The target was a 4Fe-4S ferredoxin-type domain-containing protein.

Target sequence: MKMAKYKLQADVKKCIGCHSCEIACKQEFHLPVGPMPIRVVKIGPRMINGGLRTDYVPVFCKHCEDAPCIRACPEHALYKRPDGIVMVNKEKCIGCQLCIDACPINAPQFNPELGKIELCNLCAHRIEKGEKPLCVLVCPARCLYFGETTEVNKKMQEIKVKDVFNFK

Starting binder sequence: QEPKRELKIYIWVFLEQNGKSDNEKILQALLSKKMIDRFLELLEQGNYEKAAEEFLEISKKYNYEEFSEEFIKQIVEYLSYFVQ

Predicted structure:
């Protein structure tokens, strides 16, 4: 079984929609306007039970065990590291964007300046030095959790026990 | 294309918040291009019950028994909010 070594997970109820994670990621990877490997999606406003409700959801690559983006890539530009991190070989990428549509959450992003795909890589260059992904460090709501997969899963179970998914 | 991507996330958020996003095969089936096109069509027609039935059919196909009758009612209500 190839469970990924690392996991990034959001507690979506805590996200305040500040977009700090997006900006930090774009700055760290020198990305132009457009591609956001982590992006905050606004859902709403919608009238629910007589009140307006807006939710903000950080969306980023989940580094799937059986990754549809890898299967969809005709040039094999998308690959999985031994630690489970999905990476893009930009020399092989032809910019066809098939991986975007293959992903259930459209996590791959097109970089129009390069004509290539961008994807969250858990800040591999940082975690190899024992540092945390920058999106985790900058989040003022502390809604992003990073670590070894089993530790993050345990943390998320503890959070779910305390949380009430009360929507109206 | 934007409504389709928005619907993908809308459905995914519901599943994630209800602890039903761990099965990658079901997620890939539910959020495939074919199914999202179909869900959007049904929602625009106001056919929320039919959309929920198609959720149930995918659950049955993959032997994923977490979609109870009560959960299906919640899906219908949730989907109705997307088009409002």
């Amino acid at each position: 079984m190839k469970m990924a070594k690392y996991k990034l997970q959001a507690d979506v109820k805590k996200c305040i929609g500040c977009h700090s994670c997006e900006i930090a990621c774009k700055q760290e990877f020198h990305l132009p306007v457009g591609p956001m490997p982590i992006r905050v999606v606004k859902i709403g406003p919608r009238m629910i039970n007589g009140g307006l409700r807006t939710d903000y959801v950080p969306v980023f690559c989940k580094h799937c065990e059986d990754a549809p983006c890898i299967r969809a890539c005709p040039e094999h530009a998308l690959y999985k590291r031994p630690d489970g991190i999905v990476m893009v070989n930009k020399e092989k990428c032809i910019g066809c964007q098939l991986c975007i549509d293959a992903c259930p959450i459209n996590a791959p992003q097109f970089n129009p300046e390069l004509g290539k795909i961008e994807l969250c890589n858990l800040c591999a260059h940082r975690i190899e030095k024992g540092e945390k992904p920058l999106c985790v460090l900058v989040c003022p709501a502390r809604c992003l959790y990073f670590g070894e997969t089993t530790e993050v899963n345990k943390k998320m179970q503890e959070i779910k026990v305390k949380d009430v998914f009360n929507f109206k | 294309q934007e409504p389709k991507r928005e619907l993908k996330i809308y459905i995914w958020v519901f599943l994630e918040q209800n602890g039903k996003s761990d099965n990658e095969k079901i997620l890939q089936a539910l959020l495939s291009k074919k199914m999202i096109d179909r869900f959007l069509e049904l929602l625009e027609q106001g056919n929320y019950e039919k959309a929920a039935e198609e959720f149930l059919e995918i659950s049955k196909k993959y032997n994923y028994e977490e979609f109870s009758e009560e959960f299906i009612k919640q899906i219908v209500e949730y989907l109705s909010y997307f088009v409002q």

All structures and changes in binding described here were predicted computationally, not measured.

The first candidate, E24A, was computed to leave binding about unchanged. In the binder's second helix, E24 had hydrogen-bonded to the backbone of target E65 and D66. Alanine gave up those bonds, kept a contact with target C64 and added one with P68. The binder also shifted, so new contacts may have offset the loss. The starting design remained the incumbent.

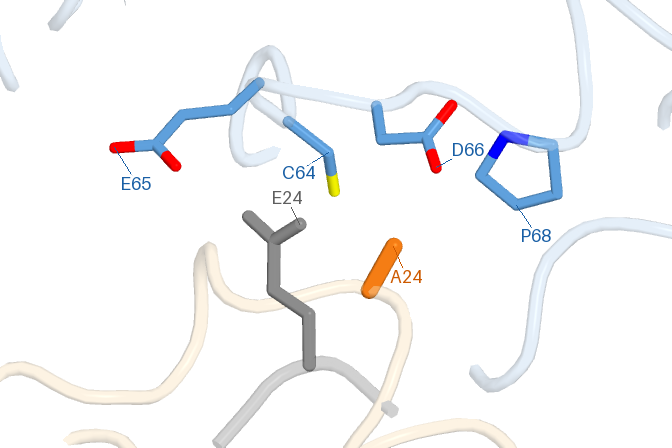
E24A, with the old side chain in gray, the new one in orange, and target C64, E65, D66 and P68 in blue. In every panel, a dashed line is a polar contact in that particular model; a bond that most other predictions lack is treated as absent in the text.

L31E was predicted to destabilize the complex and was dropped. The leucine, also in the second helix, had rested against target P104, whereas the glutamate variant could not be placed reliably. A negative charge plausibly suits neither the proline ring nor the backbone carbonyls nearby.

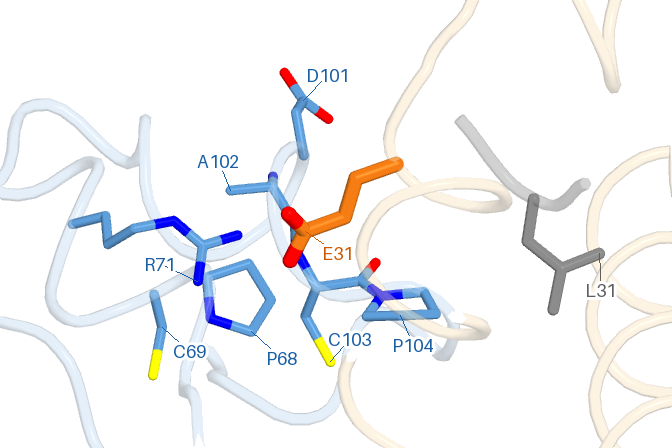
L31E laid onto the earlier pose, near target D101, A102, C103 and P104.

Q28Y came out neutral in the calculation. Like the glutamine, the tyrosine bonded to the backbone of target D66 and touched P68, and it also reached P104. The binder moved and traded contacts along its first helix for no net gain, so Q28 stayed.

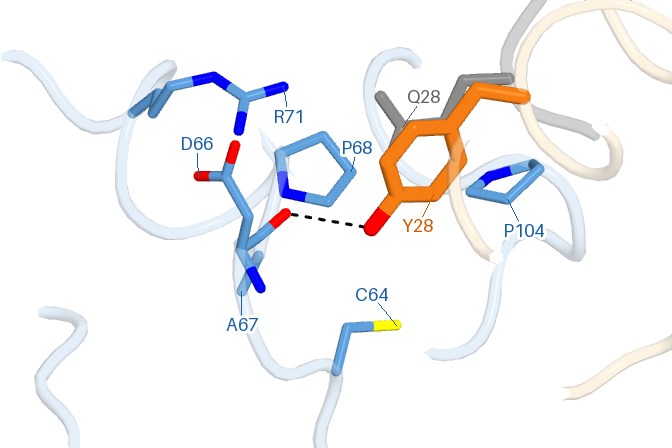
Q28Y beside target D66, P68 and P104.

Together, Q17I and L31N were predicted to stabilize the complex, and this candidate became the incumbent. In the first helix, Q17 had only grazed target V12, while isoleucine settled against D55 and V57 on a target strand. N31 kept the leucine's contact with target P104 and added hydrogen bonds to the backbone of D101 and A102. Binder R5 gained contacts too. Better nonpolar packing and new polar bonds could both have helped, but neither swap was tested alone.

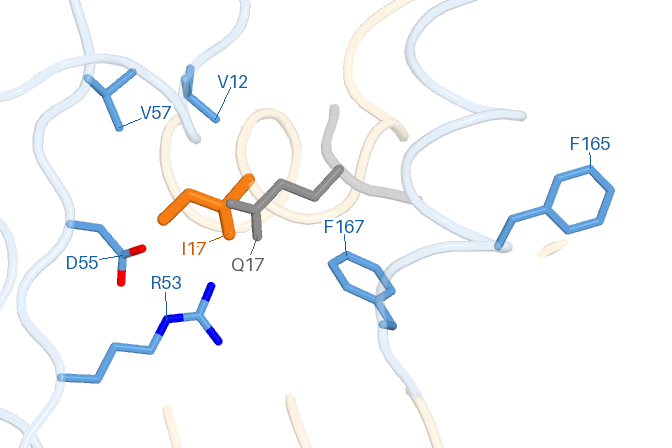
Q17I with target V12, D55 and V57.

The loop swap Y64I was computed to be strongly unfavorable and was discarded. Neither residue made lasting contact with the target, yet binder R5 and K8 lost hydrogen bonds to target N106, and K8 also lost its bond to I100. The tyrosine may support the binder's own fold, though the contacts do not establish this.

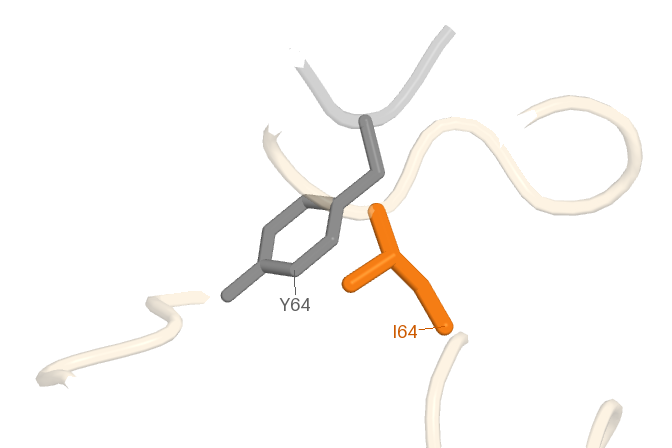
Y64I, with the old binder laid onto the new pose and no target residue close enough to draw.

A large destabilization was predicted for E16M. From the first helix, the incumbent's glutamate hydrogen-bonded to target Q9 while lying against V12 and V57. With methionine, no dependable binding arrangement emerged. Its side chain offers nonpolar surface but is a poor hydrogen-bond partner, which may explain the result.

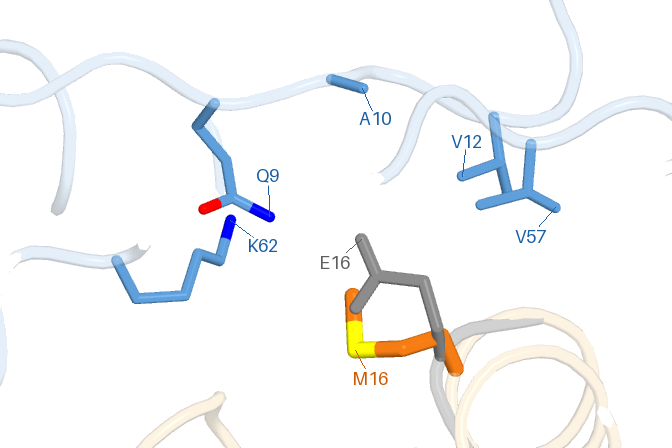
E16M among target Q9, V12, V57 and K62.

E16D, too, was computed to be highly unfavorable. Aspartate kept the bond to target Q9 and formed a salt bridge with K62, but no longer touched V12 or V57. The binder shifted, and its R5 lost contact with target Q97, I100 and D101. The position seemed to need glutamate's length as well as its polar tip, and E16 was retained.

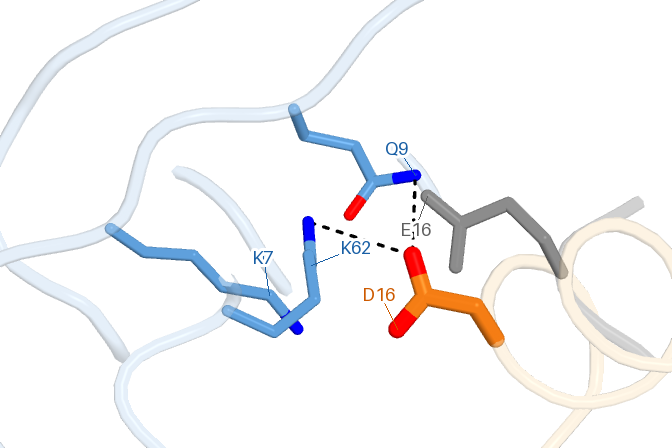
E16D near target K7, Q9 and K62, with the old binder laid onto the new pose.

N31Y was predicted to destabilize the complex severely. Tyrosine still met target P104 but lacked the asparagine's bonds to the D101 and A102 backbone. Binder L27 also lost touch with P104, and binder E16 lost its bond to target Q9. The ring was probably too bulky for this spot, and N31 stayed.

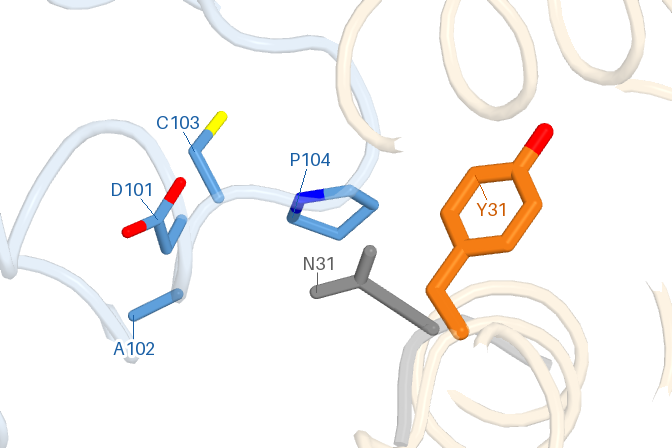
N31Y beside target D101, A102, C103 and P104.

The next candidate, L27V, was computed to be favorable and took over as the incumbent. Leucine and valine both contacted target P104 from the second helix. With valine, binder K8 regained contact with that proline, and binder N31 bonded to its backbone instead of that of D101 and A102. The smaller side chain may have let its neighbors fit more closely around P104.

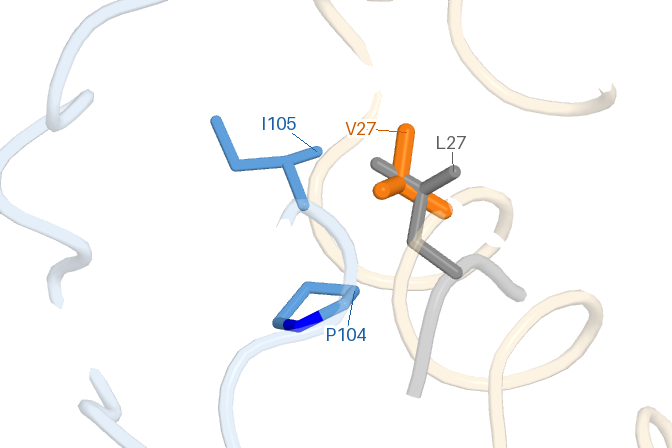
L27V next to target P104 and I105.

Combining I17R with E24S was predicted to be very unfavorable, and neither was kept. I17 had lain against target D55 and V57, and E24 had touched C64 and bonded to the E65 backbone. The candidate had no reliable placement. Since alanine had been tolerated at 24, suspicion fell on the long, charged arginine, but the swaps were not separated.

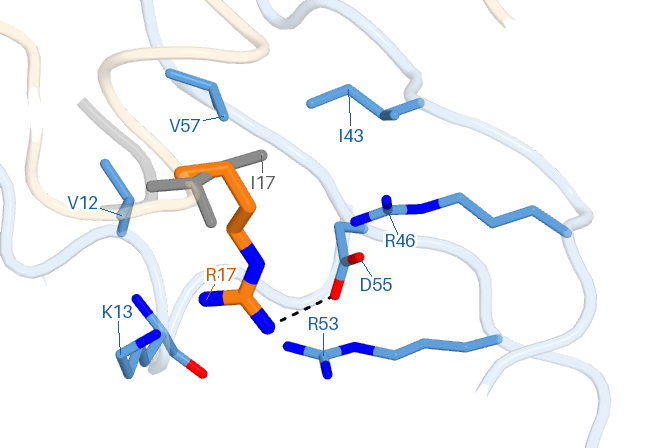
I17R with target R46, R53, D55 and V57.

I9E was computed to destabilize the complex sharply. In the first helix, isoleucine had contacted target V41, I105 and N106. Glutamate kept only V41 and formed a salt bridge with target R39. That ion pair apparently could not repay the cost of putting a charge on a largely nonpolar patch, so I9 remained.

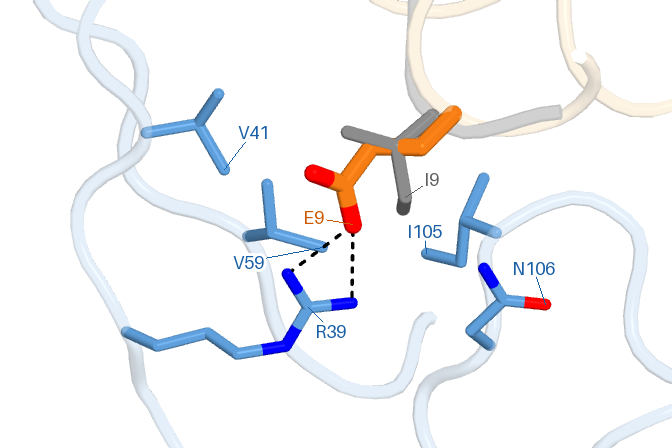
I9E among target R39, V41, I105 and N106.

For V13P, the prediction was again strongly unfavorable. Valine had nestled against target V41, I43 and V57, and the proline variant yielded no trustworthy complex. Proline lacks the backbone NH needed within a helix, so it probably distorted the first helix at its binding face. It was rejected.

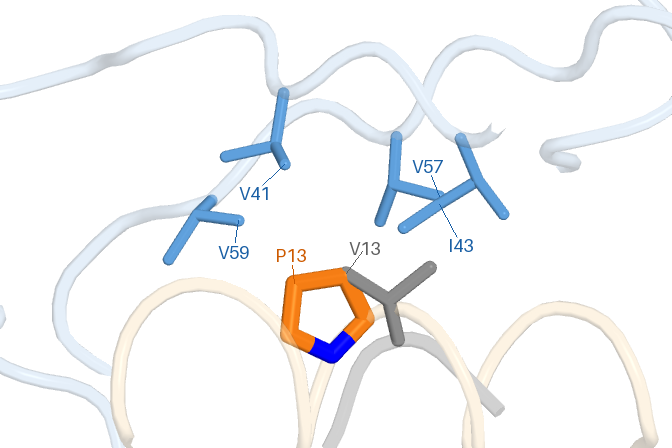
V13P facing target V41, I43, V57 and V59.

The pair R5Q and E77D was predicted to destabilize the complex and was set aside. R5 had formed a salt bridge with target D101, touched I100 and N106, and bonded to N106 through its own backbone. Glutamine merely brushed D101 and N106. In the fifth helix, position 77 lost only a faint contact with target M47. Losing the arginine's charge and reach was the likelier cause, though it was not isolated.

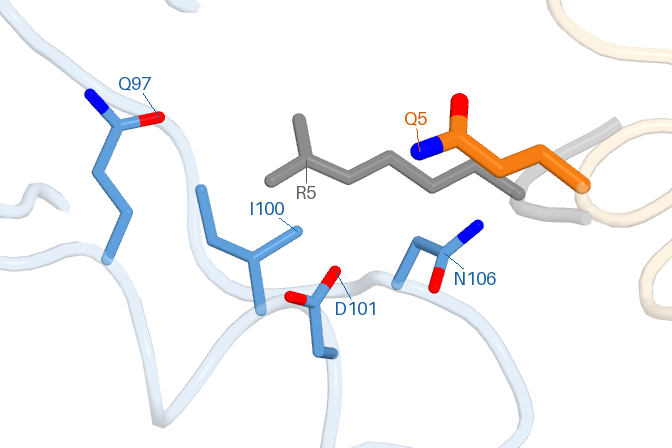
R5Q near target Q97, I100, D101 and N106.

A51L was computed to stabilize the complex, making this candidate the incumbent. Neither side chain at this fourth-helix position had a persistent target contact. Elsewhere, binder Q28 gained contact with target P104 and binder Y81 lost contact with target R46. Leucine might improve the binder's internal packing, but the contacts gave no clear explanation.

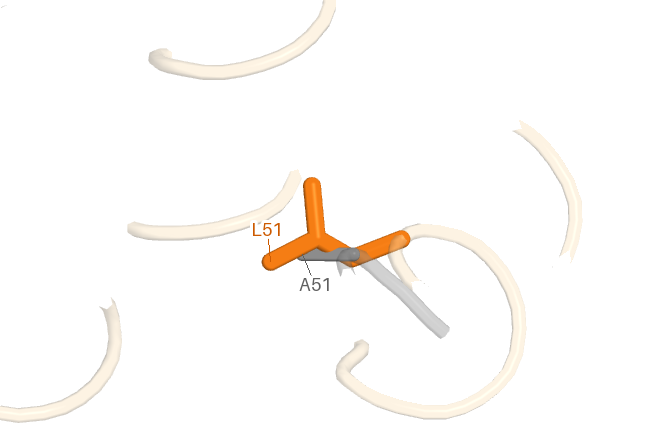
A51L, with no target residue near enough to draw.

A29E with L56R was unfavorable in the calculation, and the incumbent stood. These positions, in the second and fourth helices, made no steady contact with the target before or after. Binder I9 gained a contact with target N106, which did not explain the decline. Either new charge might have disturbed the binder itself.

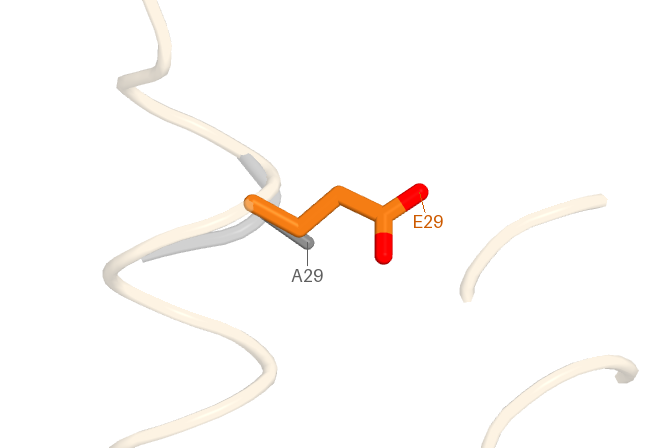
A29E, with no target residue within drawing range.

W12F left the predicted stability essentially level and was not adopted. From the first helix, tryptophan covered target V57, V59 and I105. Phenylalanine kept V59 and I105, while binder I17 lost target V57 and binder I9 gained target N106. A smaller aromatic ring seemed sufficient.

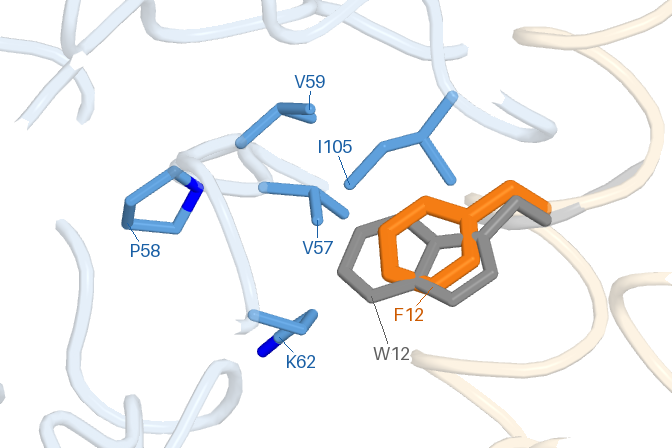
W12F against target V57, V59 and I105.

W12Y together with K25E was computed to be neither favorable nor unfavorable, so the incumbent was kept. Like phenylalanine, tyrosine contacted target V59 and I105 but not V57. Position 25, in the second helix, stayed clear of the target with either charge. This fitted a tolerance for different aromatics at 12, although the swaps could have offset each other.

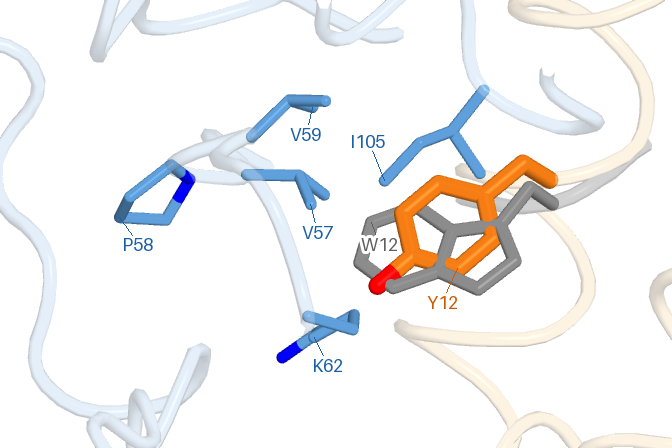
W12Y against target V57, V59 and I105.

Y10F made no appreciable predicted difference and was not carried forward. Both rings only skimmed target I43 from the first helix, suggesting that the hydroxyl contributed little.

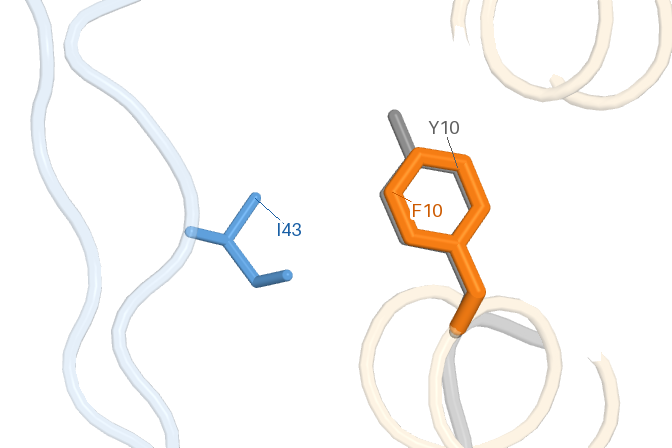
Y10F beside target I43.

The best design carried Q17I, L27V, L31N and A51L. Its complex was predicted to be far more stable than the starting one, with a confidently modelled interface.

Final binder sequence: QEPKRELKIYIWVFLEINGKSDNEKIVQALNSKKMIDRFLELLEQGNYEKLAEEFLEISKKYNYEEFSEEFIKQIVEYLSYFVQ

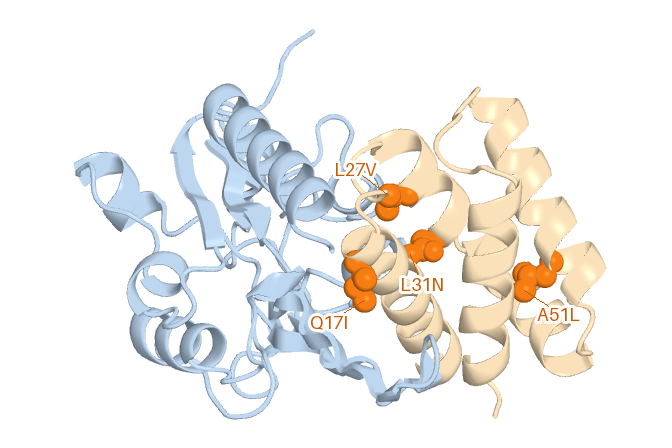
The final complex, with the target in pale blue, the binder in pale orange, and side chains that differ from the start as orange spheres.

On this target, the predictions favored an intact first helix presenting nonpolar side chains. Binder I9, V13, I17 and an aromatic at 12 covered target V41, I43, V57, V59 and I105, with binder Y78 adding contact at target I43 and R46. Polar residues flanked this patch: binder R5 paired with target D101, binder K8 bonded to the backbone of target I100, D101 and C103, and a full-length glutamate at 16 reached target Q9.

In the second helix, the predictions favored compact residues around target P104, namely valine at 27 and asparagine at 31, the latter gained alongside I17. Positions 24 and 28 accepted alanine and tyrosine, respectively. Away from the interface, leucine at 51 and tyrosine at 64 were preferred.

The calculations argued against a negative charge at 9 or 31, a bulky ring at 31, proline at 13, and a shorter or nonpolar residue at 16. Paired swaps also cast doubt on arginine at 17, on removing R5, and on adding charges at 29 and 56. At positions 9 and 16, a new salt bridge did not make up for lost nonpolar contact in the predicted complexes.